Designing a minibinder for a Streptomycetaceae carrier domain

A serine at the start of a helix marks the site on this target, a carrier domain-containing protein from Streptomycetaceae. Beyond it, leucines lie among acidic side chains, with a loop running alongside.

Target sequence: MKVEEVVRCLLTDKFGVDASDIESHVPLRRLRMDSLALEELRLLVEERLDVDLDAVELTSRDTVGHLLGAVQSAARNGGTA

Starting binder, 79 residues: SDEEEEEEIERLKQEVRPKMRKEIKILLKKARKASGKEKEKLEALAKTLGSILQYGDENGDAVKFIELYLEFREFAKSV

Here is the predicted structure of the unmutated complex.
Amino acid sequence: MKVEEVVRCLLTDKFGVDASDIESHVPLRRLRMDSLALEELRLLVEERLDVDLDAVELTSRDTVGHLLGAVQSAARNGGTA
Amino acid sequence: SDEEEEEEIERLKQEVRPKMRKEIKILLKKARKASGKEKEKLEALAKTLGSILQYGDENGDAVKFIELYLEFREFAKSV
């Protein structure tokens, strides 16, 4: 699965984020992603990737890289110990 | 003491945050299916919860965070 492509497309297409601003070290608040926007993003990612993000801690102070890592981890850990 | 109370309120904040996220998710899902003034109401409720959650994530003041959340819950009952 191409988590990064899905997340980047959602940020650009649904949230109007400039693709050139999406870099791993950038805090999400710098992309104008507040807590409401993050919950919208979480919902869309869950639908597109069929993953469960309810346990993922994510705030607008976290970076794009943290977001991608958390989503990738959730996709990889989907039910096995 | 005030310090012990603040520690307990910080624990409460951490318990409430995932519930608030789930409430926001429910409101957003309902808003997708709604139209007109009902959609606007659901979006406004989600925006208010999101603002409270943002406040808590940007600030360490768990007392204020809980106060805002409780005020929201009382407001939501009245509408």

All structures and binding effects here are model predictions, and experiments might show something different. Each mutant is built on the best design so far, called the template, and compared with it. Residues belong to the binder unless marked as the target's.

1. Problem: L28, in the first helix, rests against target L36 and E40. What does L28→V do? Solution: Computed binding is about level, and the template stays. Valine keeps only the contact with target E40, suggesting that leucine's full reach is dispensable.

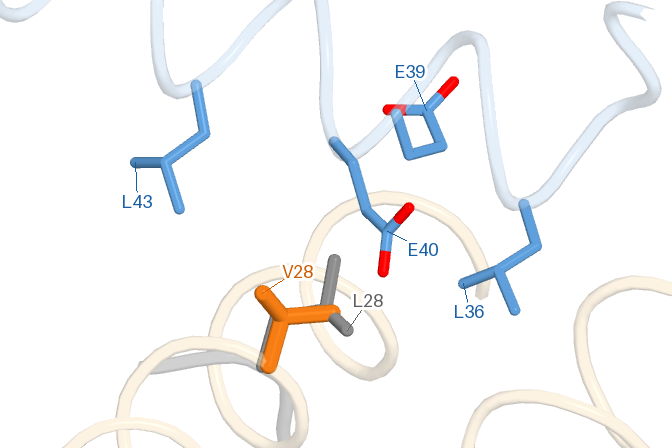
L28→V, with the old side chain gray, the new one orange, and target L36, E39, E40 and L43 blue. Each close-up shows one of several predicted models, with close polar atoms joined by dashes; the description keeps to bonds found in a majority of the models.

2. Problem: In the second helix, L53 sits against target S35 and E58 grazes target R61. How do L53→Y and E58→K fare together? Solution: The calculation strongly disfavors them. Both new side chains only brush the target. D57 gains a salt bridge to target R61, but Q54 loses hydrogen bonds to target S35 and S60, which may outweigh it.

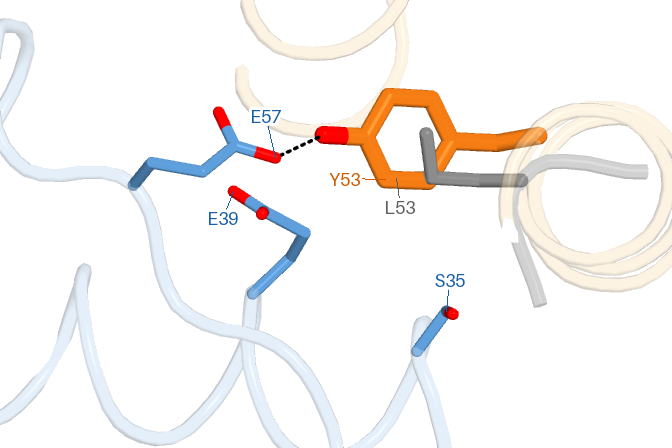
L53→Y near target S35, E39 and E57.

3. Problem: Q54, in the second helix, lies against target D34 and S35 and hydrogen-bonds to target S35 and S60. What follows from Q54→L? Solution: Computed binding goes down sharply. Leucine only skims target D34 and S35, and R21 loses its bond to the target backbone. Removing glutamine's hydrogen-bonding amide is the likely cause.

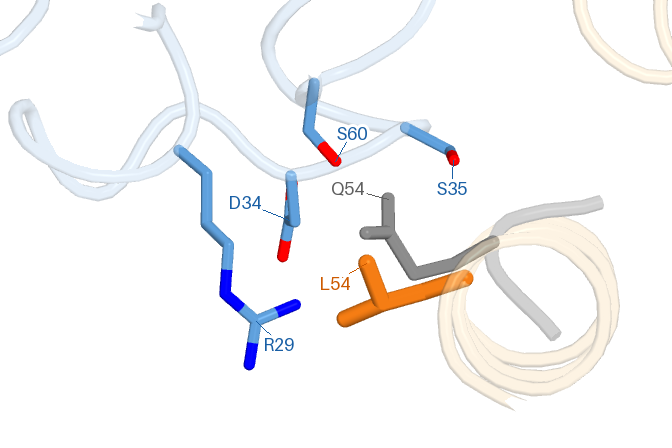
Q54→L among target R29, D34, S35 and S60.

4. Problem: A62, in the third helix, has no lasting target contact. Does A62→P matter? Solution: The model sees little difference, so alanine stays. Proline also remains clear of the target.

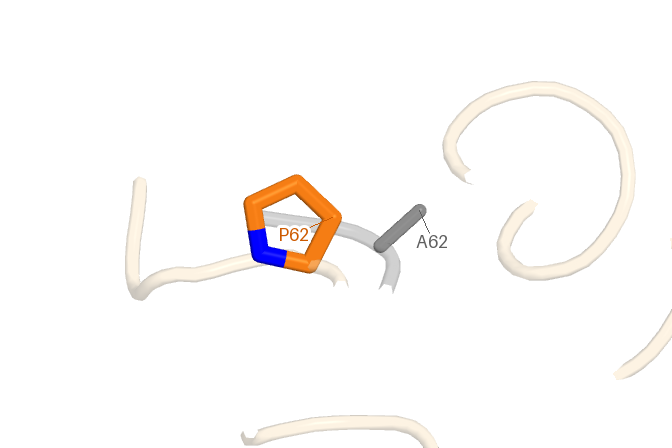
A62→P, with no target residue close enough to draw.

5. Problem: What if L28→F puts a ring where leucine meets target L36 and E40? Solution: Computed binding holds about steady, and the swap is not kept. Phenylalanine also reaches target E39 and L43, while D57 gains a hydrogen bond to target S35 and the backbone of Q54 loses one. Broader packing here seems to bring no net benefit.

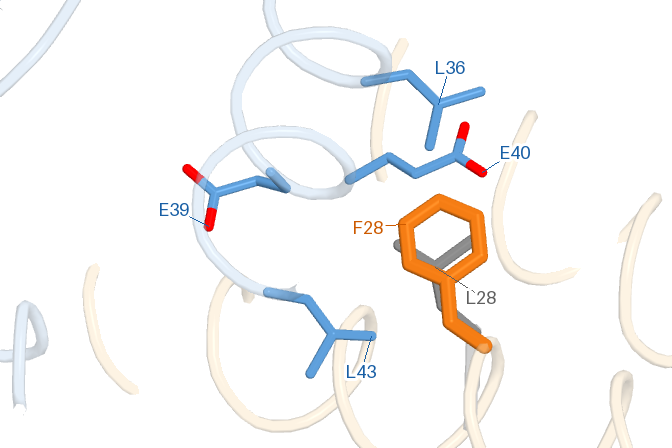
L28→F beside target L36, E39, E40 and L43.

6. Problem: L28 touches target L36 and E40, and L53 touches target S35. What comes of L28→E with L53→E? Solution: This mutant is far less likely to bind, by the model, and cannot be placed reliably. The acidic site probably repels the added negative charges, though neither swap can be singled out.

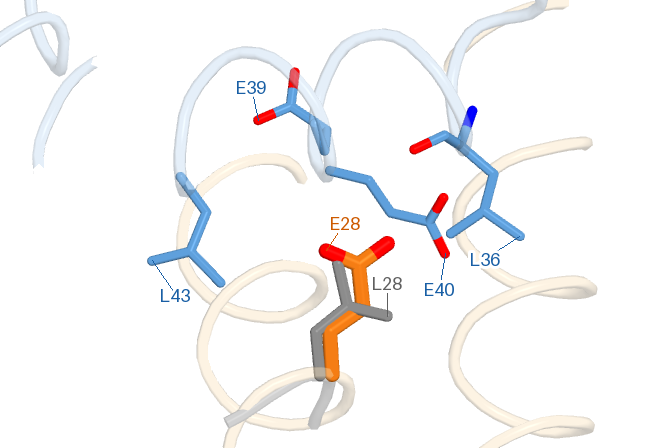
L28→E, laid onto the template's pose, with target L36, E39, E40 and L43.

7. Problem: R21, in the first helix, leans on target E39 and hydrogen-bonds to the backbone of target D54, close to the like charge of target R42. D57, in the second, touches target T59 and bonds through its backbone to target R61. What about R21→L with D57→E? Solution: A much weaker binder is expected. Leucine still meets target E39, and the glutamate hydrogen-bonds to target T59 and S60. That apparently cannot offset losing the arginine's bond and the packing of L53 and Q54 against target S35.

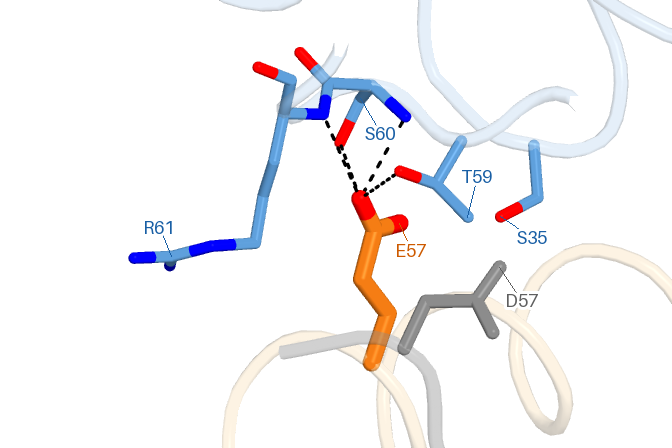
D57→E near target S35, T59, S60 and R61.

8. Problem: How does R21→N alone fare, replacing the arginine that spans target E39 and the backbone of target D54? Solution: Computed binding goes down. Asparagine keeps the packing but loses the hydrogen bond. Arginine's reach seems worth its closeness to target R42.

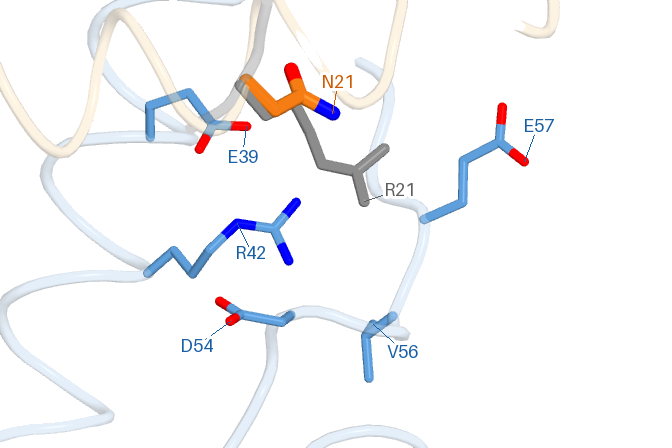
R21→N with target E39, R42, D54, V56 and E57.

9. Problem: P18, in the first helix, makes no regular target contact. What does P18→F do? Solution: The calculation favors it, and this mutant becomes the template. The ring settles against target D54, R17 bonds to the backbone of target L58, and L53 reaches target E39, although some packing on target L36 and L43 goes. The new contacts may help, as may relieving the helix of a proline.

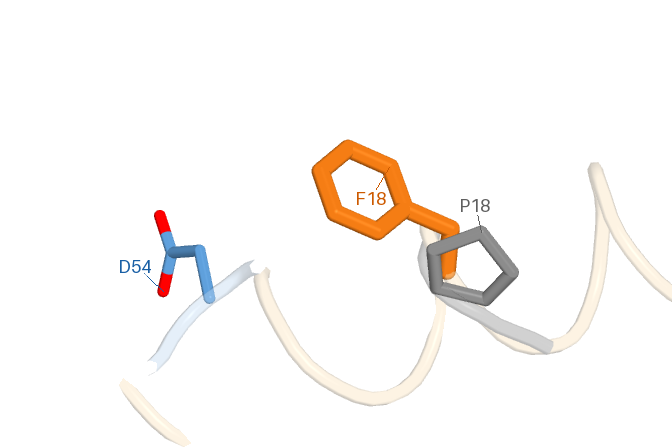
P18→F beside target D54.

10. Problem: R21 still meets target E39 and the backbone of target D54. What happens when R21→D reverses its charge? Solution: Computed binding drops steeply, and the model finds no dependable placement. Aspartate is probably too short for the hydrogen bond and repelled by the nearby acids.

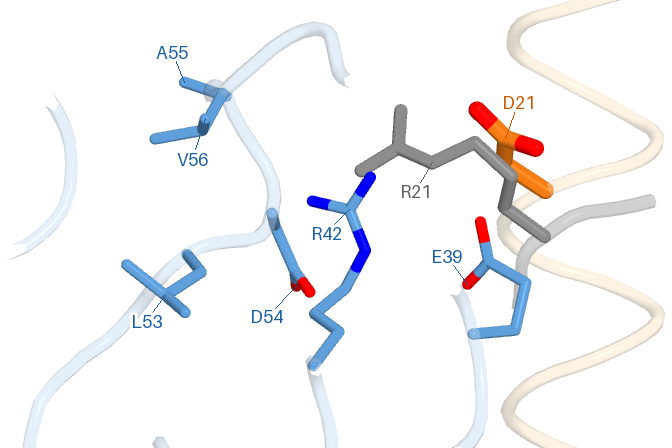
R21→D with target E39, R42, L53, D54, A55 and V56.

11. Problem: R21 bonds to the target backbone, and K25, a turn along, forms salt bridges with target E46 and D54. What do R21→A and K25→H yield? Solution: The pair is heavily disfavored by the calculation. Alanine scarcely reaches target E39, while histidine lies against target R42 and L43 and hydrogen-bonds to target E46. R17 also loses its salt bridge, so weaker charge pairing is a plausible cause.

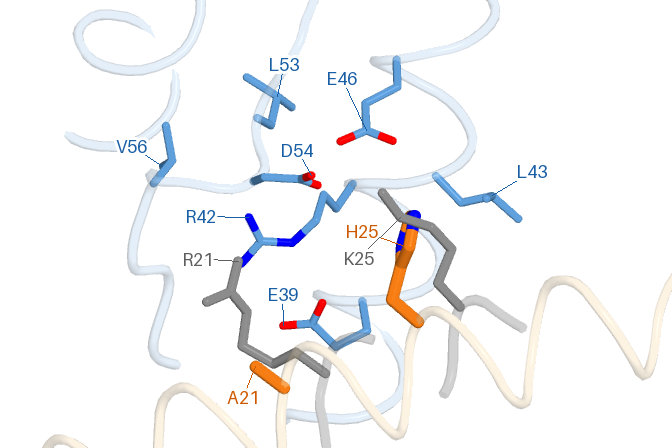
R21→A and K25→H among target E39, R42, L43, E46, L53, D54 and V56.

12. Problem: K25 pairs with target E46 and D54, and L28 now rests only on target E40. How about K25→H with L28→Y? Solution: The mutant is expected to be a weaker binder. Histidine hydrogen-bonds to target E39 and contacts target R42 and L43, while tyrosine covers target L36 and E40. Being mostly neutral, histidine probably cannot make up for lysine's salt bridges.

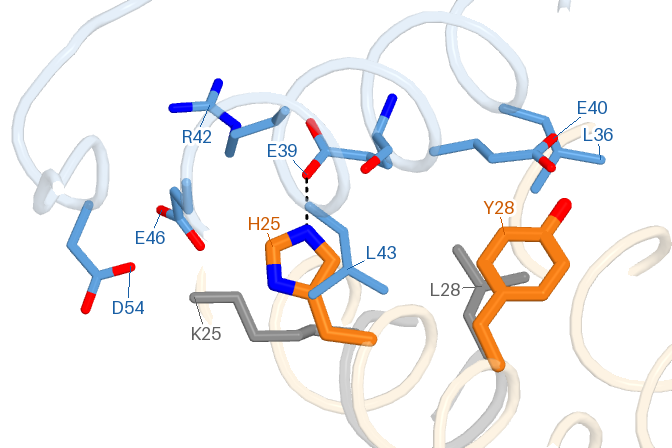
K25→H and L28→Y with target L36, E39, E40, R42, L43, E46 and D54.

13. Problem: K25 bridges target E46 and D54, whereas N59, in a loop, has no stable target contact. What results from K25→N with N59→Y? Solution: Binding is less likely, by the model. Asparagine just grazes target L43, tyrosine stays off the target, and L28 packs more widely. The lost salt bridges are again the likely cost.

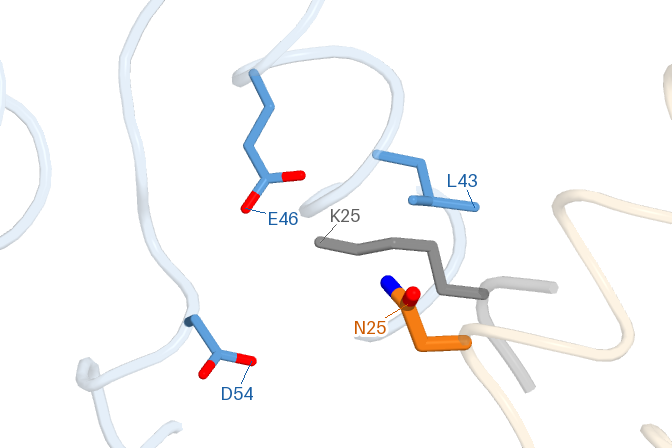
K25→N near target L43, E46 and D54.

14. Problem: What does N59→S do alone, at that loop position outside the interface? Solution: Computed binding is essentially unchanged, and the template stands. Serine finds no steady partner, and new packing by R32 and K47 on target L43 and L36, respectively, brings no evident gain.

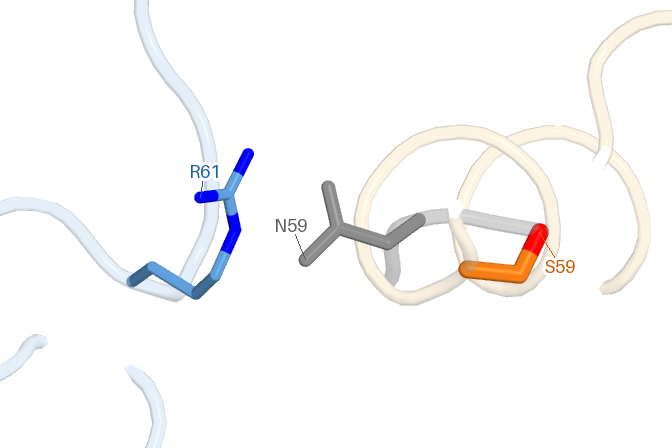
N59→S with target R61.

15. Problem: R17, in the first helix, forms a salt bridge with target E57 and bonds to the backbone of target L58. How does R17→W fare? Solution: The calculation disfavors it. Tryptophan lies against target E57 with neither polar link, and F18 loses contact with target D54. Charge appears more useful here than bulk.

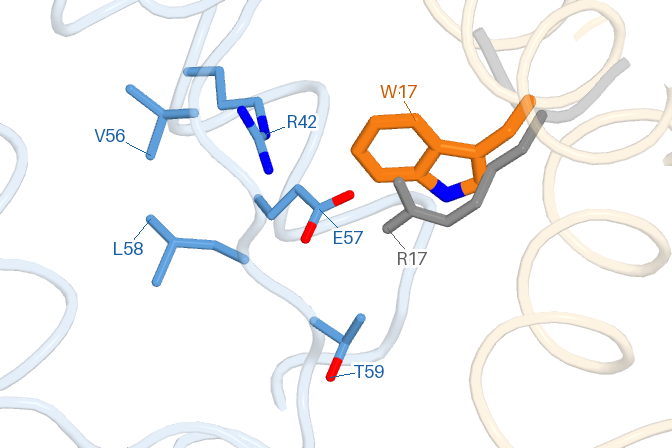
R17→W among target R42, V56, E57, L58 and T59.

16. Problem: In the second helix, A44 has no persistent target contact, while D57 meets target T59 and R61. What follows from A44→L with D57→N? Solution: Computed binding goes up, and both swaps join the template. Asparagine keeps those contacts and adds a hydrogen bond to target S35, though R17 loses its bond to target L58. A neutral amide may suit this acidic site, but L44, still off the interface, could contribute indirectly.

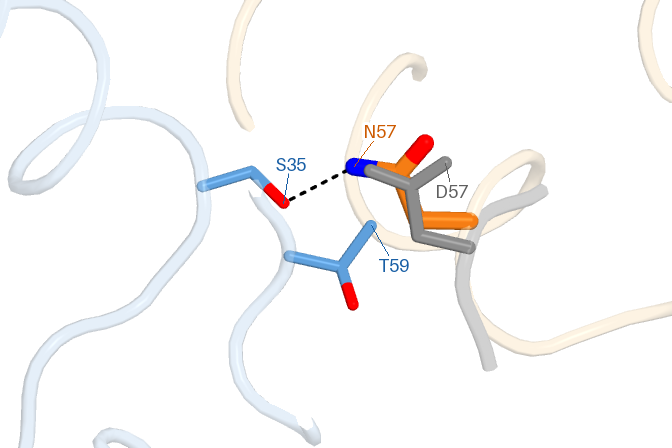
D57→N beside target S35 and T59.

17. Problem: I24, in the first helix, presses against target E39. What does I24→F do? Solution: The mutant is expected to be a far weaker binder, and its position on the target is uncertain. There are no reliable contacts to explain this, but the ring may be too large to fit.

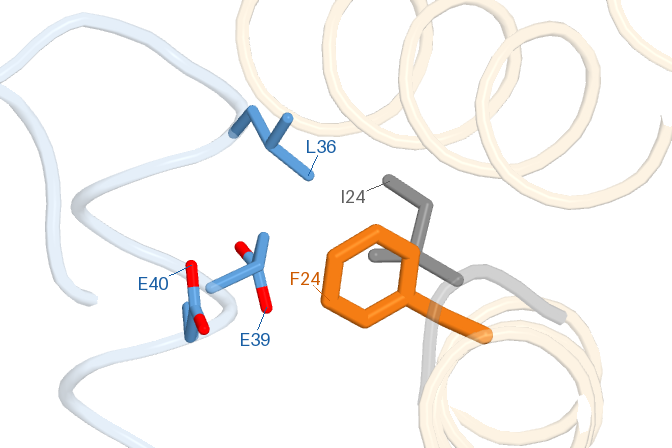
I24→F near target L36, E39 and E40.

The best design is mutant 16, which carries P18→F, A44→L and D57→N. By the model, it is far more likely to bind than the starting design.

Final sequence: SDEEEEEEIERLKQEVRFKMRKEIKILLKKARKASGKEKEKLELLAKTLGSILQYGNENGDAVKFIELYLEFREFAKSV

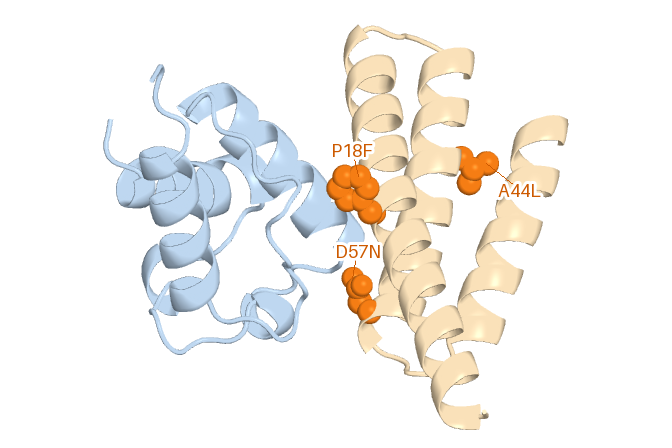
The final complex, with the target pale blue, the binder pale orange, and side chains changed from the start as orange spheres.

The predictions favor long, positive side chains along the binder's first helix. R17 pairs with target E57, K25 with target E46 and D54, and R21 reaches the backbone of target D54. K22 and R32 add salt bridges, though neither is varied. Among these charges, the model favors phenylalanine over proline at 18 and isoleucine over phenylalanine at 24, while position 28 accepts valine, leucine or phenylalanine about equally.

On the second helix, the predictions favor hydrogen-bonding amides around target S35: Q54, and probably N57, which is tested only alongside L44. L53 supplies packing beside them. The calculations argue against adding acids opposite the target's acidic helix, making position 54 hydrophobic, or trading the first helix's salt bridges and hydrogen bonds for extra packing.